Researcher: The target, a bacterial CAAX protease or one domain of it, is: MSFELDVSSYEKIEKLFISFKLKCDFKFRMIKGISVLHFGYLWGACKEAQKILEKNQKCEDLFELIMKIYSKRCKNHQANFLLLQCYENALRSTLAVKIANLYNKLDDDWFKSSEEVSNPALKNLLKKVKKRCQKIDEYNSTWQIFDDFCLIDLEEILIEHWSEFAYIFKDKKIYKNQVLPSFGTKEHLKTKLSQIRKARNETYHNKPTKIKFKKDLEILLLRLGYNLENAIDIGEIKEAIVLRFNYNSASE

The starting minibinder is: MTQRAIDELEYLFDEARRQPPTSERARELLRRMGAIIARFASPDDAQVIREFVALVEEHPGSADLYDNAFDMLLALFLALKKASQ

Here is the predicted structure of the unmutated complex.
Amino acid sequence: MSFELDVSSYEKIEKLFISFKLKCDFKFRMIKGISVLHFGYLWGACKEAQKILEKNQKCEDLFELIMKIYSKRCKNHQANFLLLQCYENALRSTLAVKIANLYNKLDDDWFKSSEEVSNPALKNLLKKVKKRCQKIDEYNSTWQIFDDFCLIDLEEILIEHWSEFAYIFKDKKIYKNQVLPSFGTKEHLKTKLSQIRKARNETYHNKPTKIKFKKDLEILLLRLGYNLENAIDIGEIKEAIVLRFNYNSASE
Amino acid sequence: MTQRAIDELEYLFDEARRQPPTSERARELLRRMGAIIARFASPDDAQVIREFVALVEEHPGSADLYDNAFDMLLALFLALKKASQ
């Protein structure tokens, strides 16, 4: 007997519902689903459906219940992808603008000669940028340089030059009459950036993430000058994104 | 950072995780963790700790501010613990 992964996986799913009478087409529909859907999300949907049935809730069509839960999980994954895209874009653009402007040049050419930079901190920052962008001599704009950076490159530049950027994250800010949480130390921020990057890597590999990143991401976006609430209101991003930071302490 | 401080902080962080973030017990634990960590932190970081704890005391109903302070203290503790190797 040769091993068949779809049949074996179905048998595991079937065991979750041993006390429930399955419709005659459930096996066929589920095996077909196993062959084309993300199994991790499908398994999680089956486990959630099992819990719903354990509470003595009636279910007219178990496969349809499982697919409804699966679809919700997929929509949440899509929302996570969009949030992480907003974050990476905001971090990239913020660093590009702020770094270029630190050098007080008349043109977009701060990156073309380290020997013209007298400030040791800015000279070291330029060295870091050059180390991470090996094609820098081929570029004529700050945007071309920063388009080459991965998220980890942006993080490392930010953390290694904390003194230049700390004010973005540490300064007391008020938003909608509430104190906006700050990132008080380099270690505090580094931990949060790393958690978001790990969640991003899982999300971009179509892996469900258990890392709680959304509240910190919303706070970081506000500190970078990107307001998710406004973006949702004008339809720039999808309504399915659920905001986690509490903007109205008076109602709580 | 001494091993006694590490052991005490690990106990306090575990206890704090079990508390509602808006409870007086949670704030008491936060103050104690902050005081211990501040003894081993740089003067600048010790000042940040005092500011974060004071902010939570000023806004005791804010779970968000408490959780943020908790995470800041934990990140600093783990960095200090690692450095003590």

Where do they meet?

Modeller: Binder helices 3 and 4 lie against a target loop spanning V179 to T185, with the target's helical residues E187, H188, K192 and K215 alongside. All structures and binding changes here are computational predictions, not observations.

Researcher: Binder D64 forms a salt bridge with target K215. Does D64K reduce binding?

Modeller: Yes, predicted binding falls, and the pose is uncertain. Two positive charges probably repel where opposite ones paired.

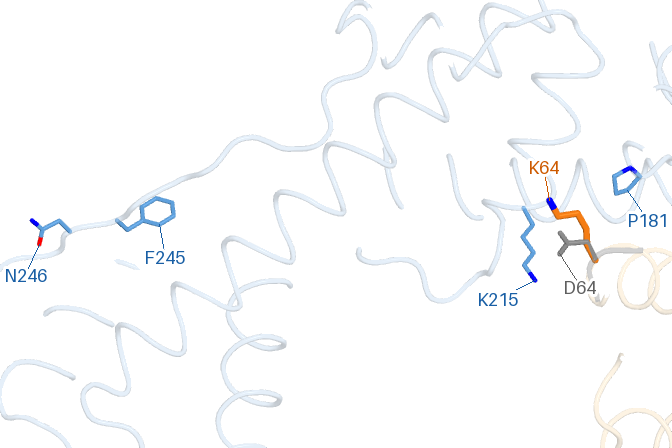
D64K near target P181, K215 and F245, with the old side chain gray, the new one orange and target residues blue. Each close-up shows one of several predicted models, with close polar atoms joined by dashes; only those that persist from model to model count as bonds in the text.

Researcher: Binder D45 sits near a like charge, target E187. How does D45Y affect the energetics?

Modeller: Binding is predicted to be far less favourable, with no reliable pose. Any relief from repulsion may be outweighed by the ring's bulk.

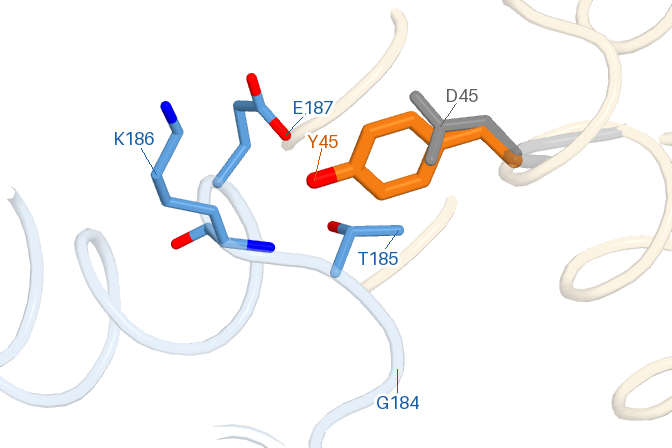
D45Y laid onto the earlier pose, near target T185 and E187.

Researcher: Binder F52 rests on target G184 and H188, while D67 grazes target K215. Tell me what F52L+D67E does to affinity.

Modeller: It lowers predicted affinity and leaves the placement doubtful. Neither mutation can be singled out.

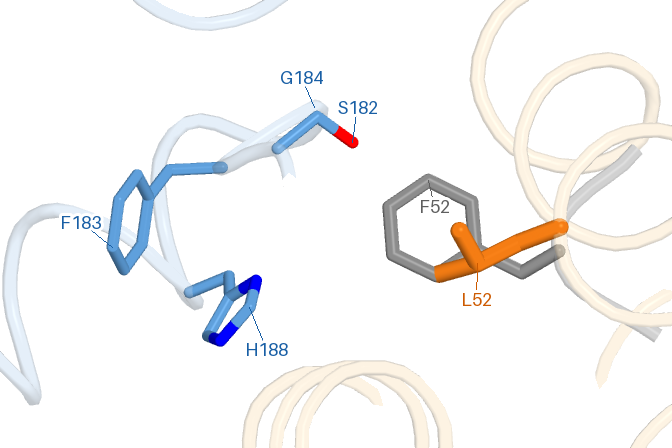
F52L near target G184 and H188.

Researcher: Binder D71 makes a salt bridge to target K192, and A79 just reaches target E187. What would you anticipate from D71W+A79Y?

Modeller: A large predicted decline, without a dependable pose. Losing the charge pair or crowding in two rings could explain it.

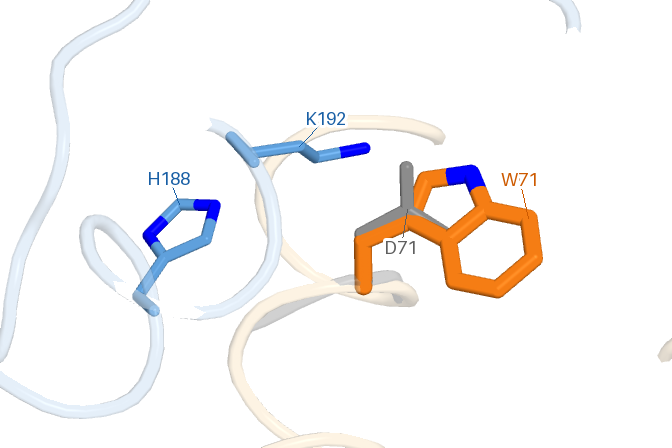
D71W laid onto the earlier pose, near target H188 and K192.

Researcher: Binder V48 lies against target G184 and T185, and F52 against G184 and H188. Does V48Y+F52I leave binding intact?

Modeller: Yes, and predicted binding improves, making this the best design so far. Y48 packs against target K170, G184 and T185, and hydrogen-bonds to S182 and the G184 backbone. Binder I52 only brushes target S182, while binder M72 gains target T185. Glycine leaves backbone exposed, which probably suits a flat ring with a hydroxyl, though both mutations may contribute.

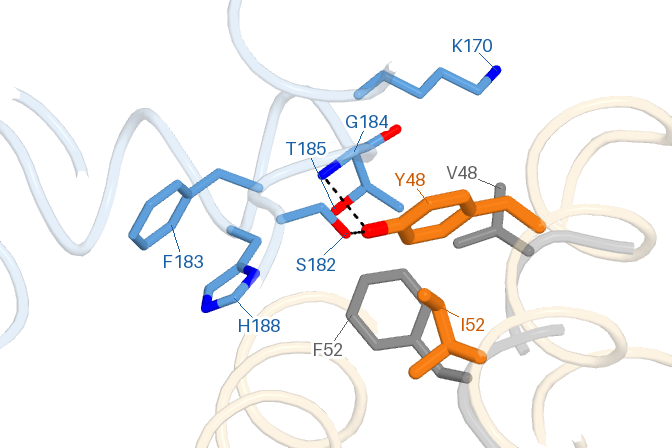
V48Y+F52I near target K170, S182, G184, T185 and H188.

Researcher: Binder L65 contacts target P181, and D71 pairs with target K192. Does binding drop with L65I+D71N?

Modeller: Yes, sharply in the prediction, and the pose is unreliable. Asparagine keeps aspartate's size without its charge, so the lost salt bridge is a suspect, as is isoleucine's different branching.

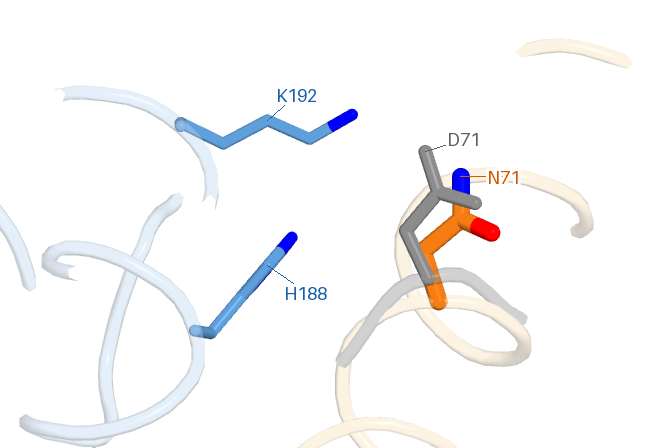
D71N near target H188 and K192.

Researcher: I37, in binder helix 2, makes no lasting target contact. How does I37V affect the favourability of binding?

Modeller: Computed favourability rises, and this becomes the best design so far. V37 also stays off the target, so contacts don't explain the gain.

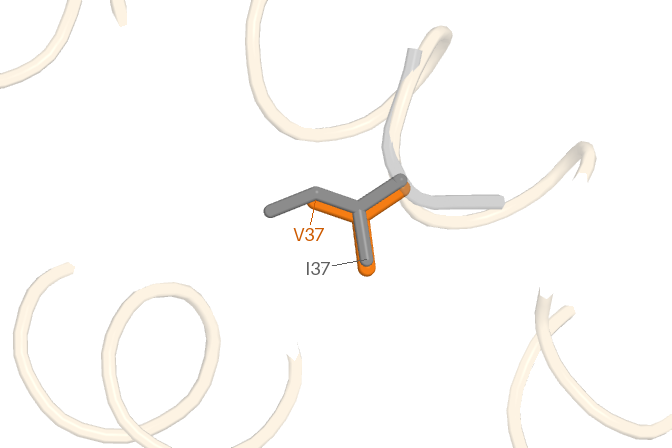
I37V, with no target residue close enough to draw.

Researcher: Binder Y48 has its packing and two hydrogen bonds, and I52 brushes target S182. What does Y48T+I52Q do to affinity?

Modeller: Predicted affinity falls. T48 keeps only the packing on target G184, and Q52 hydrogen-bonds to target S182. That bond apparently cannot replace what the tyrosine supplied.

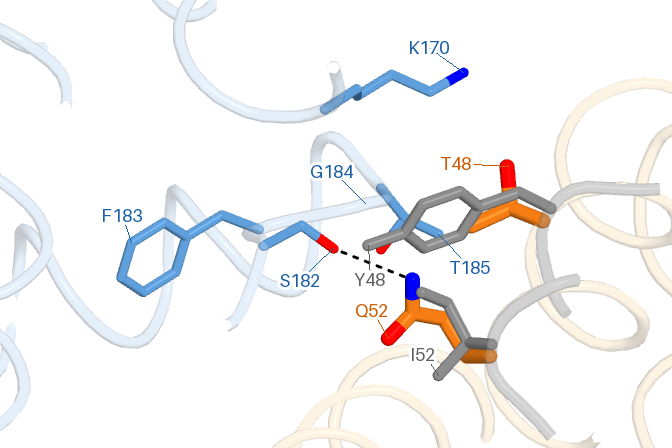
Y48T+I52Q near target K170, S182, G184 and T185.

Researcher: Binder Y48 covers target G184 and its neighbours, and L65 now touches target V179 and P181. What would you expect of Y48M+L65I?

Modeller: A steep predicted decline, with no trustworthy pose. Methionine lacks both ring and hydroxyl, but L65I also appeared in an earlier weakened mutant, so either could be responsible.

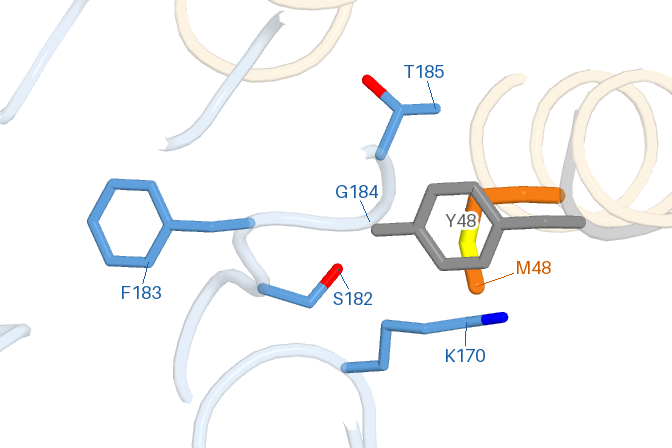
Y48M near target K170, S182, G184 and T185.

Researcher: Does Y48T alone, replacing that ring on target K170, G184 and T185, preserve binding?

Modeller: No, predicted binding is badly impaired. T48 touches target G184 and hydrogen-bonds to K170, but loses both original hydrogen bonds. This isolates the tyrosine's value: a hydroxyl seemingly needs the ring's reach and surface. The milder loss with I52Q suggests that glutamine partly compensates.

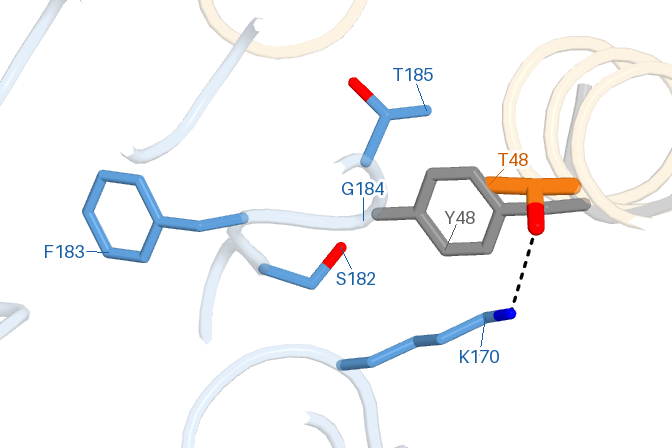
Y48T near target K170, S182, G184 and T185.

Researcher: Binder M72 lies across target T185 and H188. Does M72H weaken binding?

Modeller: Yes, greatly in the model, and the pose becomes uncertain. A rigid, polar ring probably fits less well than a flexible, nonpolar chain.

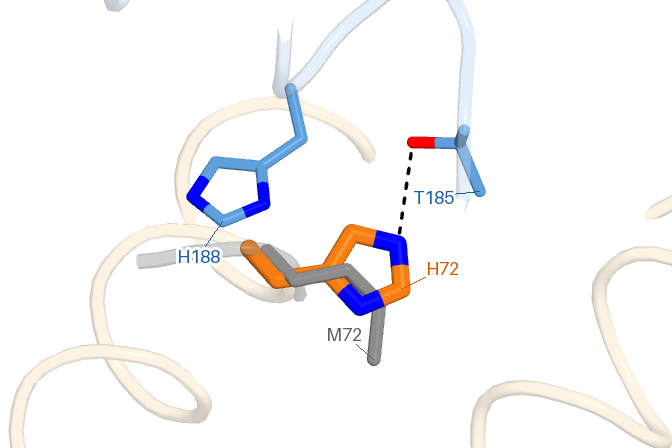
M72H near target T185 and H188.

Researcher: Binder I52 skims target S182, while N68 contacts target P181 and hydrogen-bonds to the S182 backbone. How does I52N+N68W change the energetics?

Modeller: Predicted binding is much less favourable. N52 has no steady contact. W68 keeps the backbone bond and adds target S182, F183, H188, I219 and F245 as packing partners, but the binder shifts. Although Y48 gains a bond to the target's S182 backbone, binder Y48, L55 and L65 lose target K170, V179 and P181 respectively. Tryptophan may be displacing its neighbours.

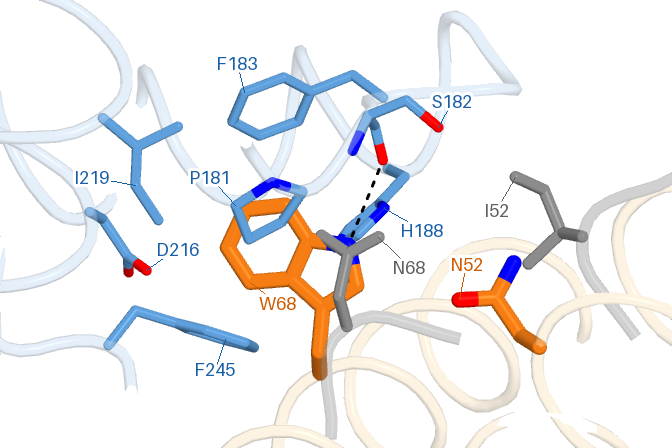
I52N+N68W near target P181, S182, F183, H188, I219 and F245.

Researcher: Binder D64 pairs with target K215, and N68 holds target P181 and S182. Tell me what D64F+N68W does to affinity.

Modeller: It lowers modelled affinity. F64 trades the salt bridge for packing on target P181, K215, I219 and Y247, W68 again spreads widely, and binder H59 reaches target N248. Y48 again bonds to the target's S182 backbone, but loses K170 and its G184 bond, while binder L55 leaves target V179. The added surface apparently doesn't repay those losses.

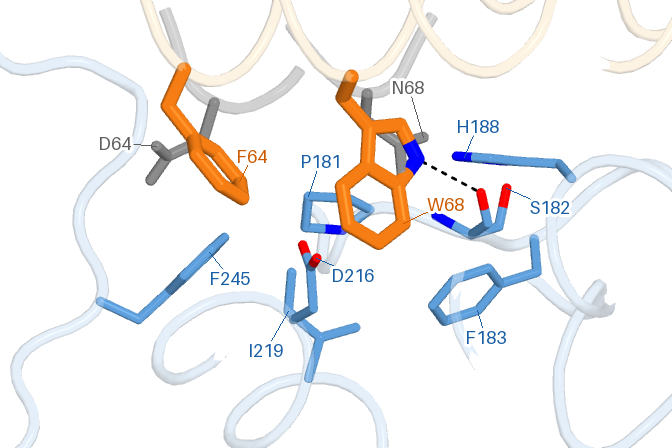
D64F+N68W near target P181, S182, F183, H188 and I219.

Researcher: Q3, in binder helix 1, has no steady target contact, and I52 grazes target S182. What would you anticipate from Q3K+I52F?

Modeller: A large predicted decline. K3 stays off the target and F52 merely grazes S182, so contacts offer no explanation. The restored phenylalanine might crowd Y48, but its effect isn't isolated.

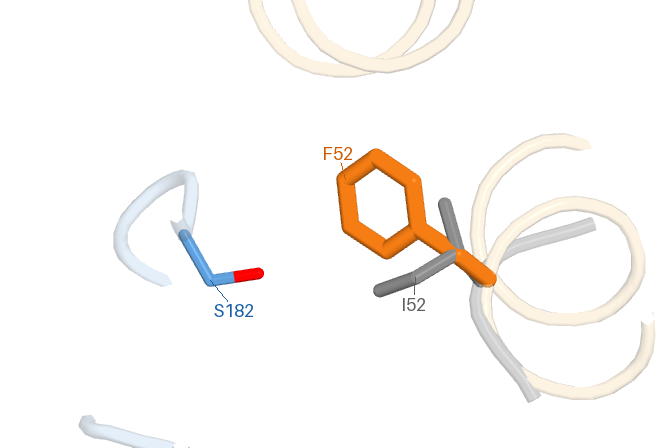
I52F near target S182.

Researcher: H59, in a binder loop, lightly touches target V179. Does H59M leave binding intact?

Modeller: Yes, essentially unchanged in the prediction, so it isn't kept. M59 packs against target V179, but this contact seems to add little.

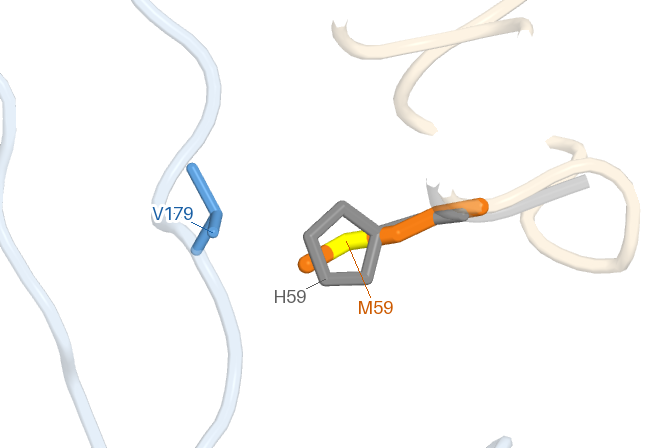
H59M near target V179.

Researcher: Binder F40 has no lasting target contact, while Y48 bonds to target S182 and G184. Does binding go down with F40Y+Y48T?

Modeller: Yes, predicted binding drops heavily. Y40 stays off the target and T48 retains only packing on target G184. Losing Y48 is probably explanation enough, given Y48T alone.

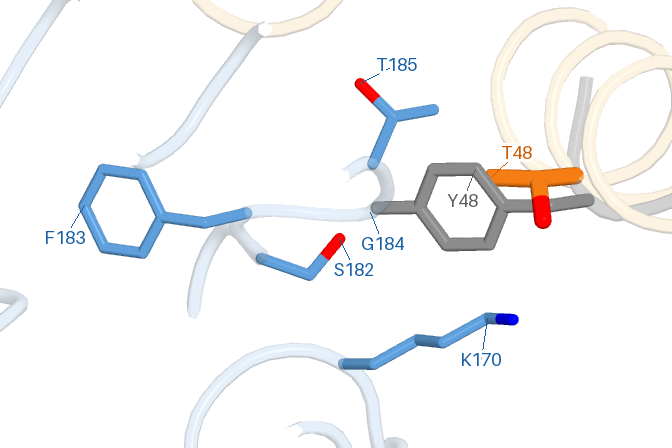
Y48T near target K170, S182, G184 and T185.

Researcher: Binder L76 rests on target E187, and L78 makes no steady contact. How does L76V+L78R affect favourability?

Modeller: It rises in the model, and this mutant is now the best design so far. V76 packs against target T185 instead, binder A75 gains target H188, and R78 stays off the target. The smaller valine may let helix 4 settle closer, though arginine could contribute indirectly.

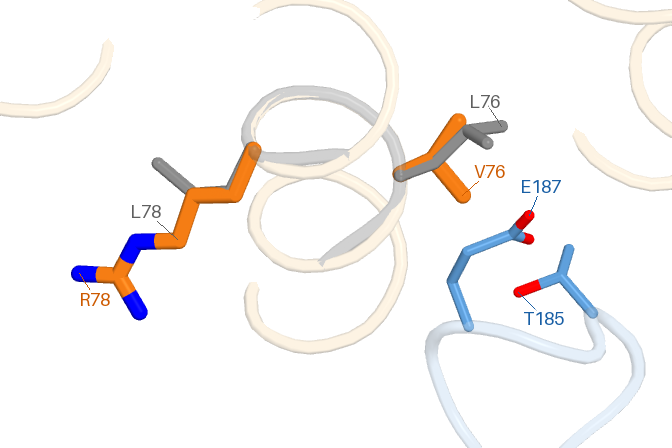
L76V+L78R near target T185 and E187.

Researcher: Binder A75 now touches target E187 and H188. What does A75Y do to affinity?

Modeller: Predicted affinity falls, although Y75 adds target T191 and binder H59 packs on target V179. The helix may sit too close here to accommodate a ring comfortably.

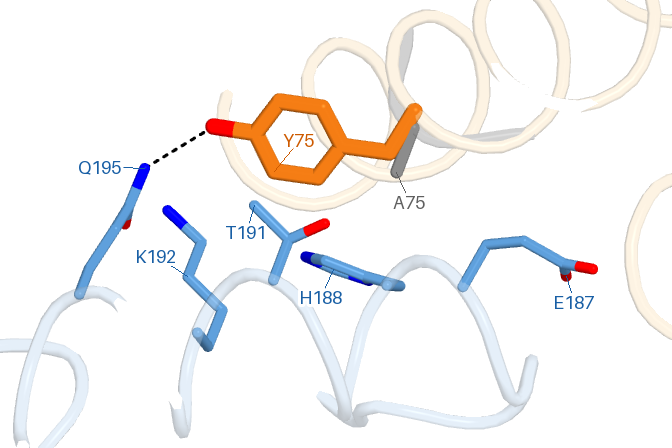
A75Y near target E187, H188 and T191.

Researcher: Which design is best overall?

Modeller: The one carrying I37V+V48Y+F52I+L76V+L78R, predicted to bind far better than the start, with a confidently modelled interface. Its sequence is: MTQRAIDELEYLFDEARRQPPTSERARELLRRMGAIVARFASPDDAQYIREIVALVEEHPGSADLYDNAFDMLLAVFRALKKASQ

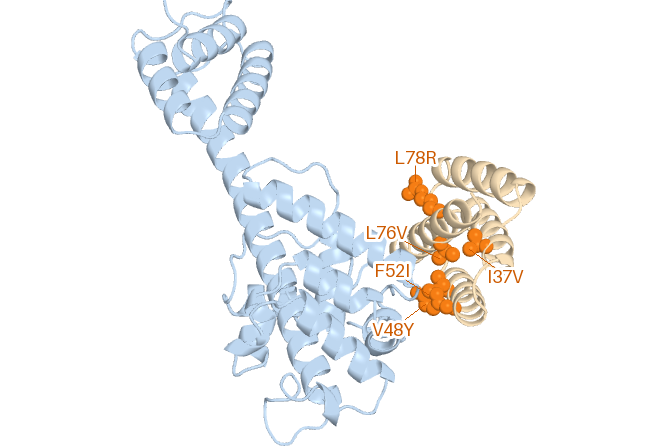
The final complex, with the target pale blue, the binder pale orange and side chains changed from the start as orange spheres.

Researcher: What does this target want from a binder?

Modeller: The predictions favour tyrosine at binder position 48, covering target G184 and hydrogen-bonding to the loop, and flexible, nonpolar M72 on target T185 and H188. They favour acidic D64 facing target K215 and, with evidence only from paired mutations, D71 facing target K192. Binder L55 and L65 supply nonpolar packing on target V179 and P181, while compact, polar N68 bonds to the target's S182 backbone. Small binder residues A75, V76 and A79 suit the stretch along target T185 to H188.

They disfavour a positive charge at binder position 64, threonine at 48, histidine at 72 and tyrosine at 45 or 75. Both mutants with tryptophan at 68 also lose predicted affinity, so avoid bulk that gains contacts at the expense of existing ones.